# Review of a minibinder against an Aquabacterium DUF3297 domain-containing protein

The target was a DUF3297 domain-containing protein from Aquabacterium.

Target sequence: MSDNHAERPALPDHLAVDPRSPHHDRTVLAHDIGIRFNDKERHDVEEYCISEGWVKVAAGKTVDRKGRPLLIKLKGKVEVFYR

Starting binder sequence: SISHRRIDRIFRDLRRKYPKVSSMLVDFIEMLAYEAKSKREILRILNEILGLKRNPSVIAFLKDLISRVQ

Predicted starting complex, target first:
Amino acid sequence: MSDNHAERPALPDHLAVDPRSPHHDRTVLAHDIGIRFNDKERHDVEEYCISEGWVKVAAGKTVDRKGRPLLIKLKGKVEVFYR
Amino acid sequence: SISHRRIDRIFRDLRRKYPKVSSMLVDFIEMLAYEAKSKREILRILNEILGLKRNPSVIAFLKDLISRVQ
């Protein structure tokens, strides 16, 4: 599989890492996605929605260790890009 | 086969070491590691993904992950 002209799907409006989410998309998640929130890049984003203007980030105090951290929603401007 | 406890430890340490690698990518790769049926399958998947990446931080993360799985 050649990467000289790597095909990158259009970045969706809404994307989630949680495989139970209807917005989970493995073809997009396999890429290196950059996310800016309020004009500053964040590296802790687990879900975003551009049109609704929010990101979800890990709360830091994860009680569910099934690989499901508690998430908090932060409202603001969301920009996404491929690195 | 690699245990979930060992996967958890490896990824906890790597998140600390590579804070600029997006959680979205790291968590996706961890999920793939949990789904794999064997250590050989994990290594095959990781090498495939490594071959597709250009970002030096992501490459370093993947190489370190591969070495820890072996």
């Amino acid at each position: 599989m050649s990467d000289n002209h790597a095909e990158r799907p259009a970045l969706p409006d809404h994307l989630a890492v949680d495989p139970r989410s209807p917005h989970h998309d493995r073809t997009v998640l396999a890429h290196d996605i950059g996310i800016r929130f309020n004009d500053k890049e964040r590296h802790d984003v687990e879900e975003y929605c551009i049109s609704e203007g929010w990101v979800k980030v890990a709360a830091g105090k994860t009680v569910d260790r099934k690989g499901r951290p508690l998430l908090i929603k932060l409202k603001g401007k969301v920009e996404v890009f491929y690195r | 086969s690699i245990s979930h406890r060992r996967i958890d430890r490896i990824f906890r340490d790597l998140r600390r070491k590579y804070p600029k690698v997006s959680s979205m990518l790291v968590d996706f790769i961890e999920m793939l590691a949990y789904e794999a049926k064997s250590k050989r399958e994990i290594l095959r998947i990781l090498n495939e993904i490594l071959g597709l990446k250009r970002n030096p931080s992501v490459i370093a993360f993947l190489k370190d992950l591969i070495s820890r799985v072996q």

All structures were generated computationally, and the effects on binding were predicted from them rather than measured.

## Round 1: K20I

The binder mutation K20I was predicted to match the reference, meaning the best design so far, here the starting sequence. This loop position kept its backbone hydrogen bond to target H43, and isoleucine added packing against that histidine. The extra contact brought no evident benefit, and K20 stayed.

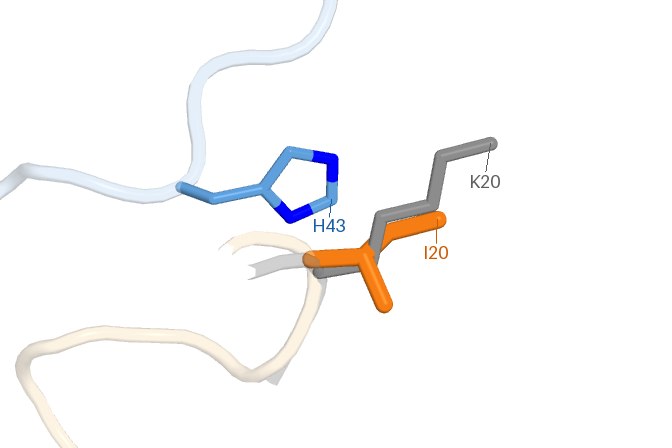
K20I is shown beside target H43, with the old side chain in gray, the new one in orange and the target in blue. These views use one predicted model apiece and draw its polar contacts as dashes; some don't hold up in repeat predictions, and the text doesn't count them.

## Round 2: M31L

Predicted affinity improved with M31L. In the binder's second helix, methionine had reached target P19, H24 and R26, whereas leucine rested on P19 alone. The shorter, less flexible side chain may have fitted the proline ring at a lower cost in lost motion. M31L was carried forward.

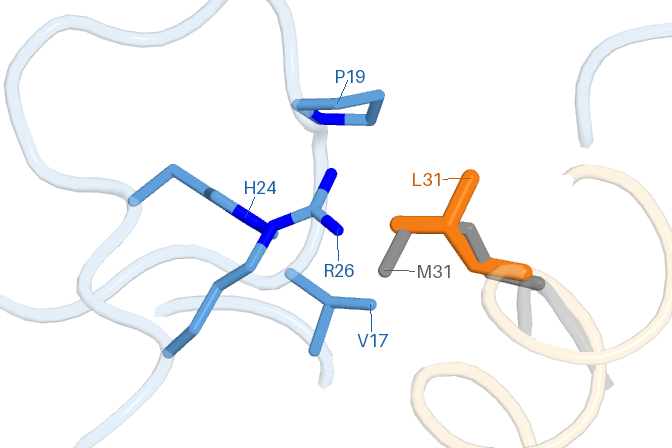
M31L is shown with target V17, P19, H24 and R26.

## Round 3: E35Y

With E35Y, affinity was expected to fall sharply. Binder E35, in the second helix, had formed a salt bridge with target R26, while tyrosine only grazed target K66. Losing the charge pair probably outweighed a new hydrogen bond from binder S23 to the backbone of target V45. E35 was retained.

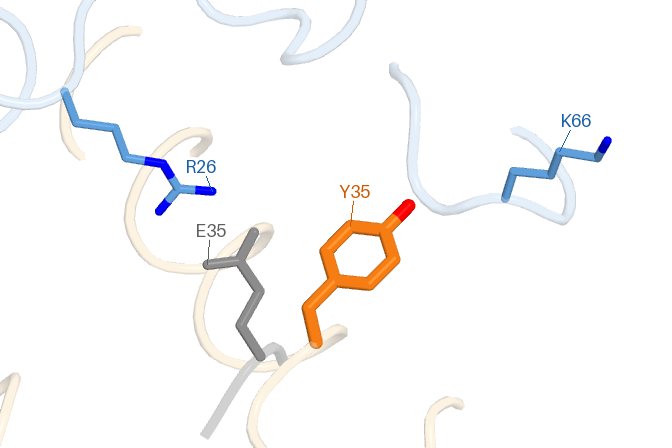
E35Y is shown with target R26 and K66.

## Round 4: D27S

In terms of predicted binding, D27S was an improvement over the reference. Aspartate in the second helix had placed a negative charge near target E46. Serine instead hydrogen-bonded to E46 and touched target V17, probably turning repulsion into attraction.

Nearby, binder S23 traded a hydrogen bond to the backbone of target H43 for one to E46. Binder M24 shifted its packing from target V45 to Y48, and binder F28 lost contact with target H24. This variant became the reference.

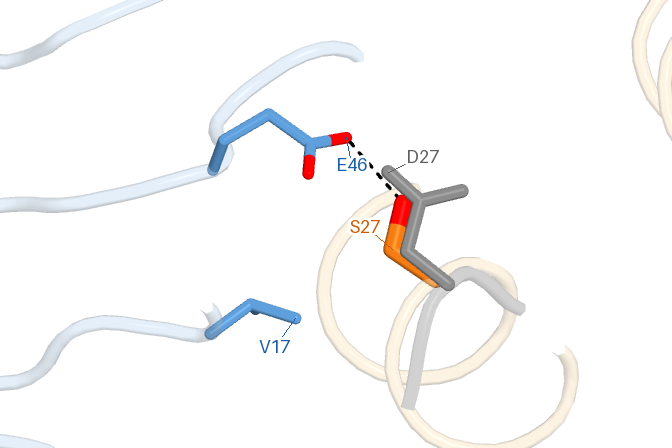
D27S is shown with target V17 and E46.

## Round 5: S27W

The modelled interaction of the S27W variant lost a great deal of strength against the reference. Tryptophan still met target V17 and hydrogen-bonded to E46, but it also pressed against E46, and binder S23 lost its bond to that glutamate. The large ring probably crowded a site suited to a small polar group. S27 stayed.

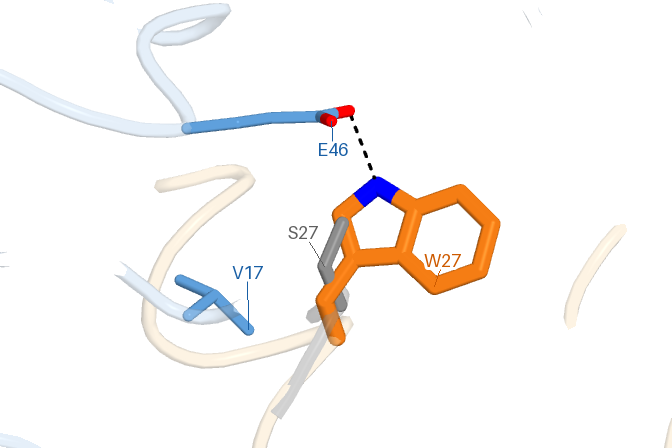
S27W is shown with target V17 and E46.

## Round 6: L31F

With L31F, computed binding came out weaker than for the reference. Phenylalanine kept the contact with target P19 and added one with V17. A flat aromatic ring may have fitted this patch less well than compact leucine, which was retained.

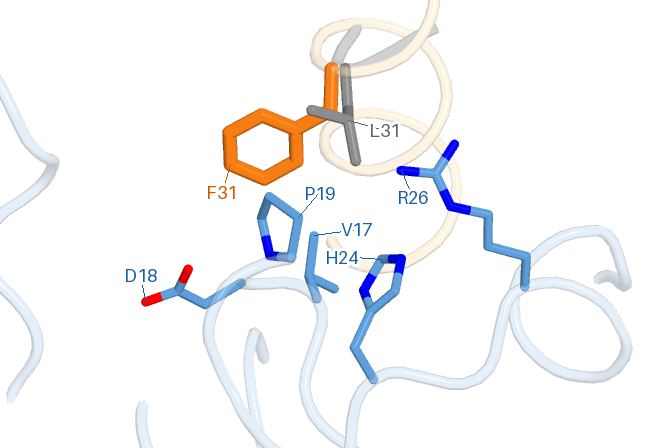
L31F is shown with target V17, D18, P19, H24 and R26.

## Round 7: L31M

The reversion L31M underperformed the reference in the predictions. Methionine again extended beyond target P19 to H24 and R26. Both alternatives to leucine had thus reached more of the target and fared worse, suggesting that shape mattered more than reach. L31 stayed.

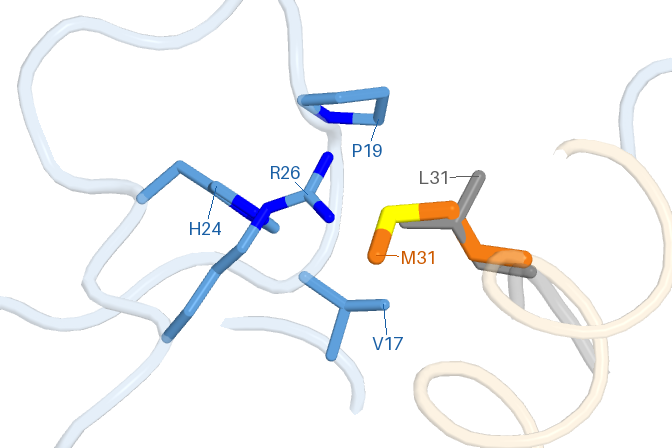
L31M is shown with target V17, P19, H24 and R26.

## Round 8: S23A

Predicted affinity was essentially unaltered by S23A. Early in the second helix, alanine preserved the backbone-to-backbone hydrogen bond with target H43 and the packing against D44, but gave up the bond to E46. Binder F28 regained contact with target H24.

The serine hydroxyl appeared dispensable, so loss of its bond was unlikely to explain the S27W result alone. The reference kept S23.

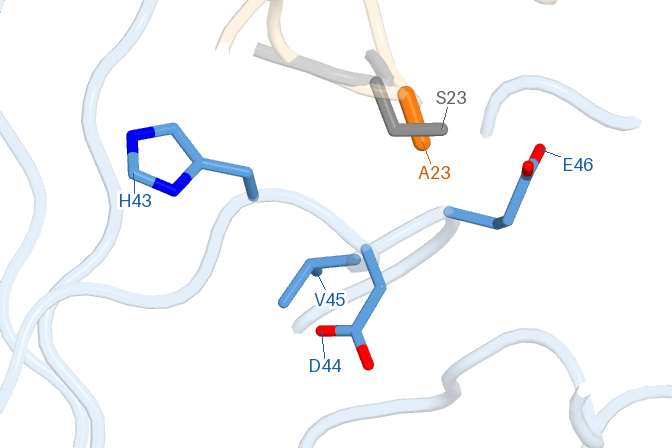
S23A is shown with target H43, D44, V45 and E46.

## Round 9: L25R

With L25R, affinity was expected to decrease. Leucine in the second helix had only skirted target L29, A30, H31 and D32. Arginine hydrogen-bonded to the backbones of A30 and H31 and lay against H31 and D32, while binder F28 picked up target H24.

These added contacts did not explain the decline, although stripping water from a charged group could have been costly. L25 was retained.

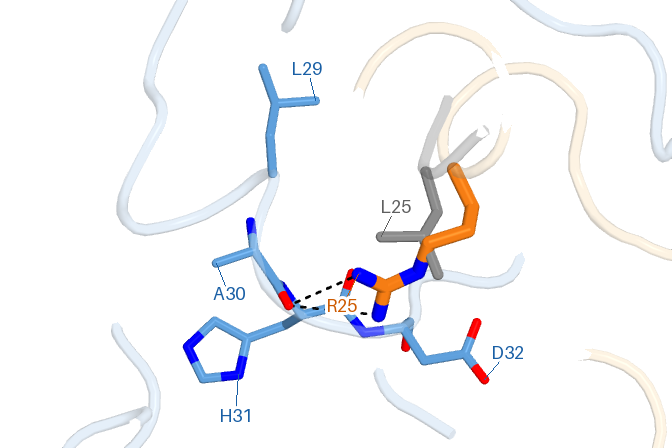
L25R is shown with target L29, A30, H31 and D32.

## Round 10: K53Q

For modelled binding, K53Q was a step forward from the reference. Both residues at this loop position hydrogen-bonded to the backbone of target A30, so the contact changes lay elsewhere. Binder L25 and L52 settled against A30 and binder F28 met target H24, while binder S27 lost its contact with target V17.

Removing the positive charge may have let the neighboring leucines sit more snugly. K53Q was carried forward.

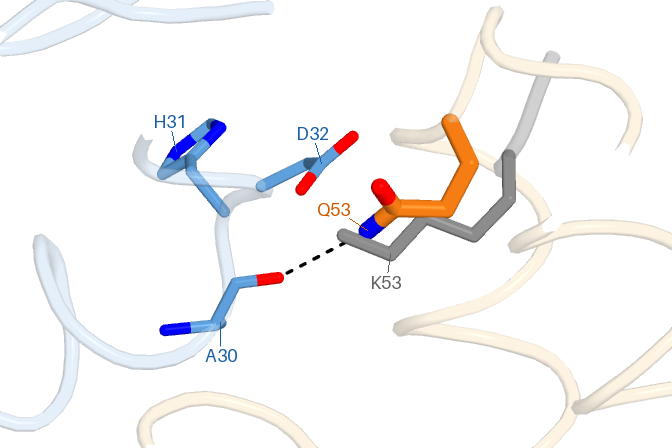
K53Q is shown with target A30, H31 and D32.

## Round 11: P19T

The binder's P19T variant kept the predicted binding strength of the reference. Proline and threonine in this loop both made only glancing contact with target H43. Binder R54 came near the similarly charged target R8 without an evident net penalty. The mutation was not adopted.

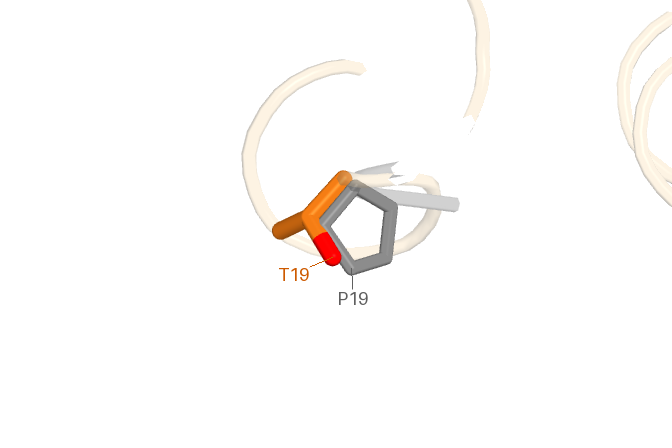
Binder P19T is shown, with no target residue close enough to be drawn.

## Round 12: V21I

With V21I, computed binding came out about equal to the reference. Like valine, the larger loop residue scarcely reached target H43. Binder S22 gained a hydrogen bond to the backbone of target I33, while binder R54 approached target R8. These effects may have been small or offsetting, and V21 stayed.

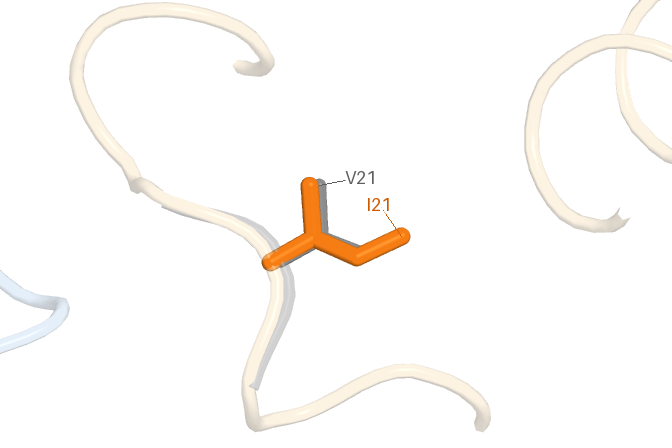
V21I is shown, with no target residue near enough to appear.

## Round 13: Q53H

Q53H stood level with the reference in the predictions. Histidine preserved the hydrogen bond to the backbone of target A30 and added packing against H31 and D32. Since histidine is usually mostly uncharged, the tie fitted the idea that shedding lysine's charge mattered more than extra packing. Q53 was retained.

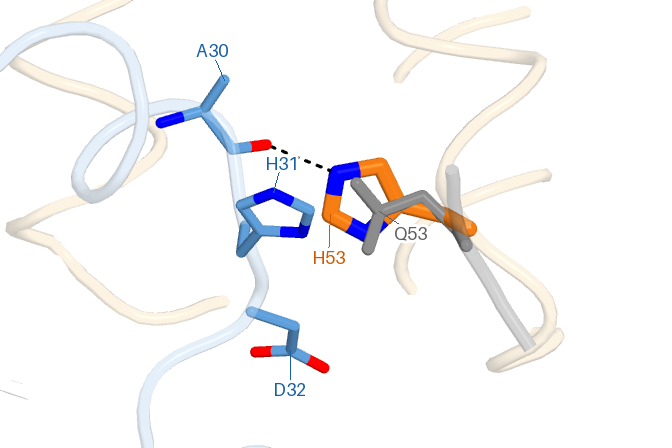
Q53H is shown with target A30, H31 and D32.

## Round 14: P19E

Predicted affinity was effectively unchanged by binder P19E. Glutamate, like proline, only brushed target H43, and binder R54 again lay near target R8. The new negative charge found no partner on the target, and the reference stood.

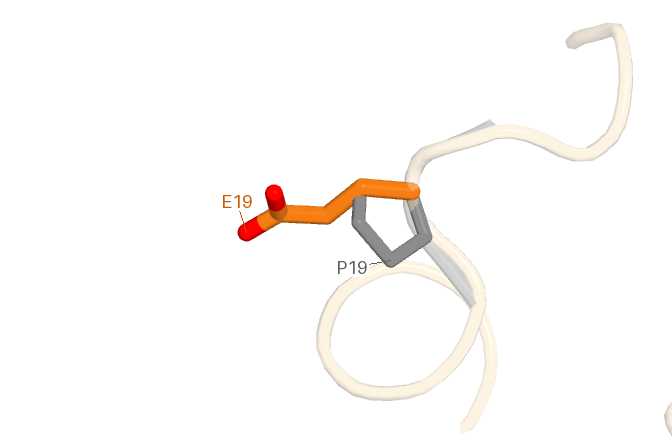
Binder P19E is shown, with no target residue within drawing range.

## Round 15: P19F

With binder P19F, affinity was expected to stay put. Even this large ring remained at the fringe of target H43, and binder R54 once more approached target R8. Polar, acidic and aromatic replacements had all tied, suggesting that this side chain contributed little. Proline stayed.

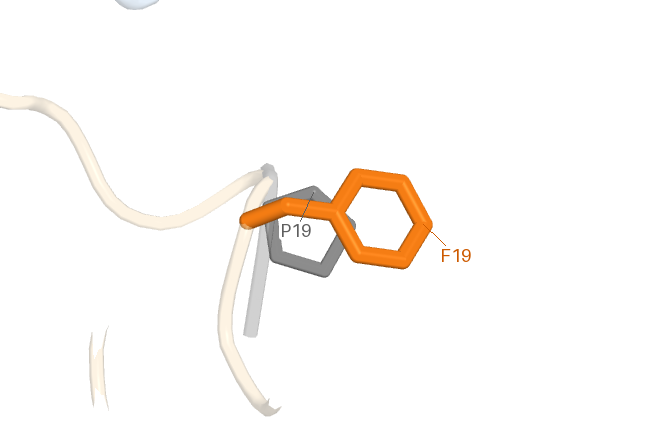
Binder P19F is shown, with no target residue close enough to include.

## Round 16: F28Y

In terms of predicted binding, F28Y was neither a gain nor a loss. Both rings packed from the second helix against target H24, R26, L29 and A30. The shared aromatic surface probably did the work, with the hydroxyl adding little. F28 was retained.

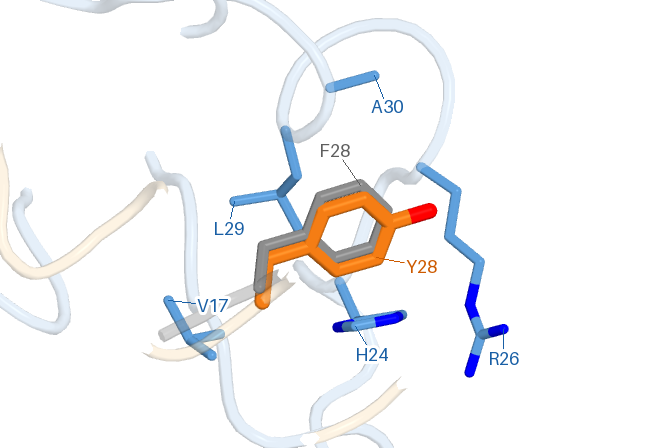
F28Y is shown with target V17, H24, R26, L29 and A30.

## The design with D27S, M31L and K53Q

The best design carried D27S, M31L and K53Q. It was predicted to bind far better than the starting sequence, and its interface was modelled with confidence.

Final binder sequence: SISHRRIDRIFRDLRRKYPKVSSMLVSFIELLAYEAKSKREILRILNEILGLQRNPSVIAFLKDLISRVQ

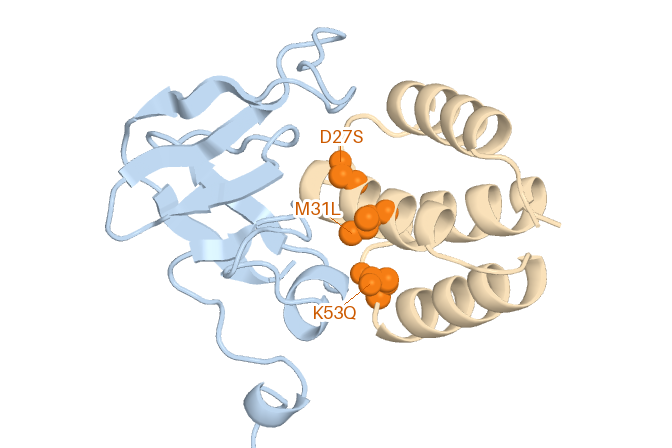
The final complex is shown with the target in pale blue, the binder in pale orange and the side chains changed by D27S, M31L and K53Q as orange spheres.

## What the predictions favored for this target

The binder's second helix carried most of the modelled interface. M24 nestled among target L15, V17, L29, I35, E46, E47 and Y48, while the backbones of binder S23 and M24 paired with target H43 and V45, respectively. Beyond that helix, binder L52 lay against target A30 and H31, and binder N55 and V58 engaged target D32. M24, L52, N55 and V58 were never mutated, so their side-chain preferences remained untested.

The predictions favored a small, neutral hydrogen-bonding residue at binder position 27 beside target E46, leucine at 31 against target P19, and glutamate at 35 opposite target R26. Phenylalanine and tyrosine served equally at 28. Near target A30, they favored leucine over arginine at binder position 25 and glutamine over lysine at 53, where histidine did as well as glutamine. Binder positions 19, 20, 21 and 23 tolerated the replacements tried but offered no gain.

The largest predicted losses came from replacing the salt-bridging E35 with tyrosine and from putting tryptophan at 27. Aspartate at 27 and methionine or phenylalanine at 31 were also disfavored. Overall, the predictions favored compatible charge and side-chain size, and additional contacts alone did not reliably help.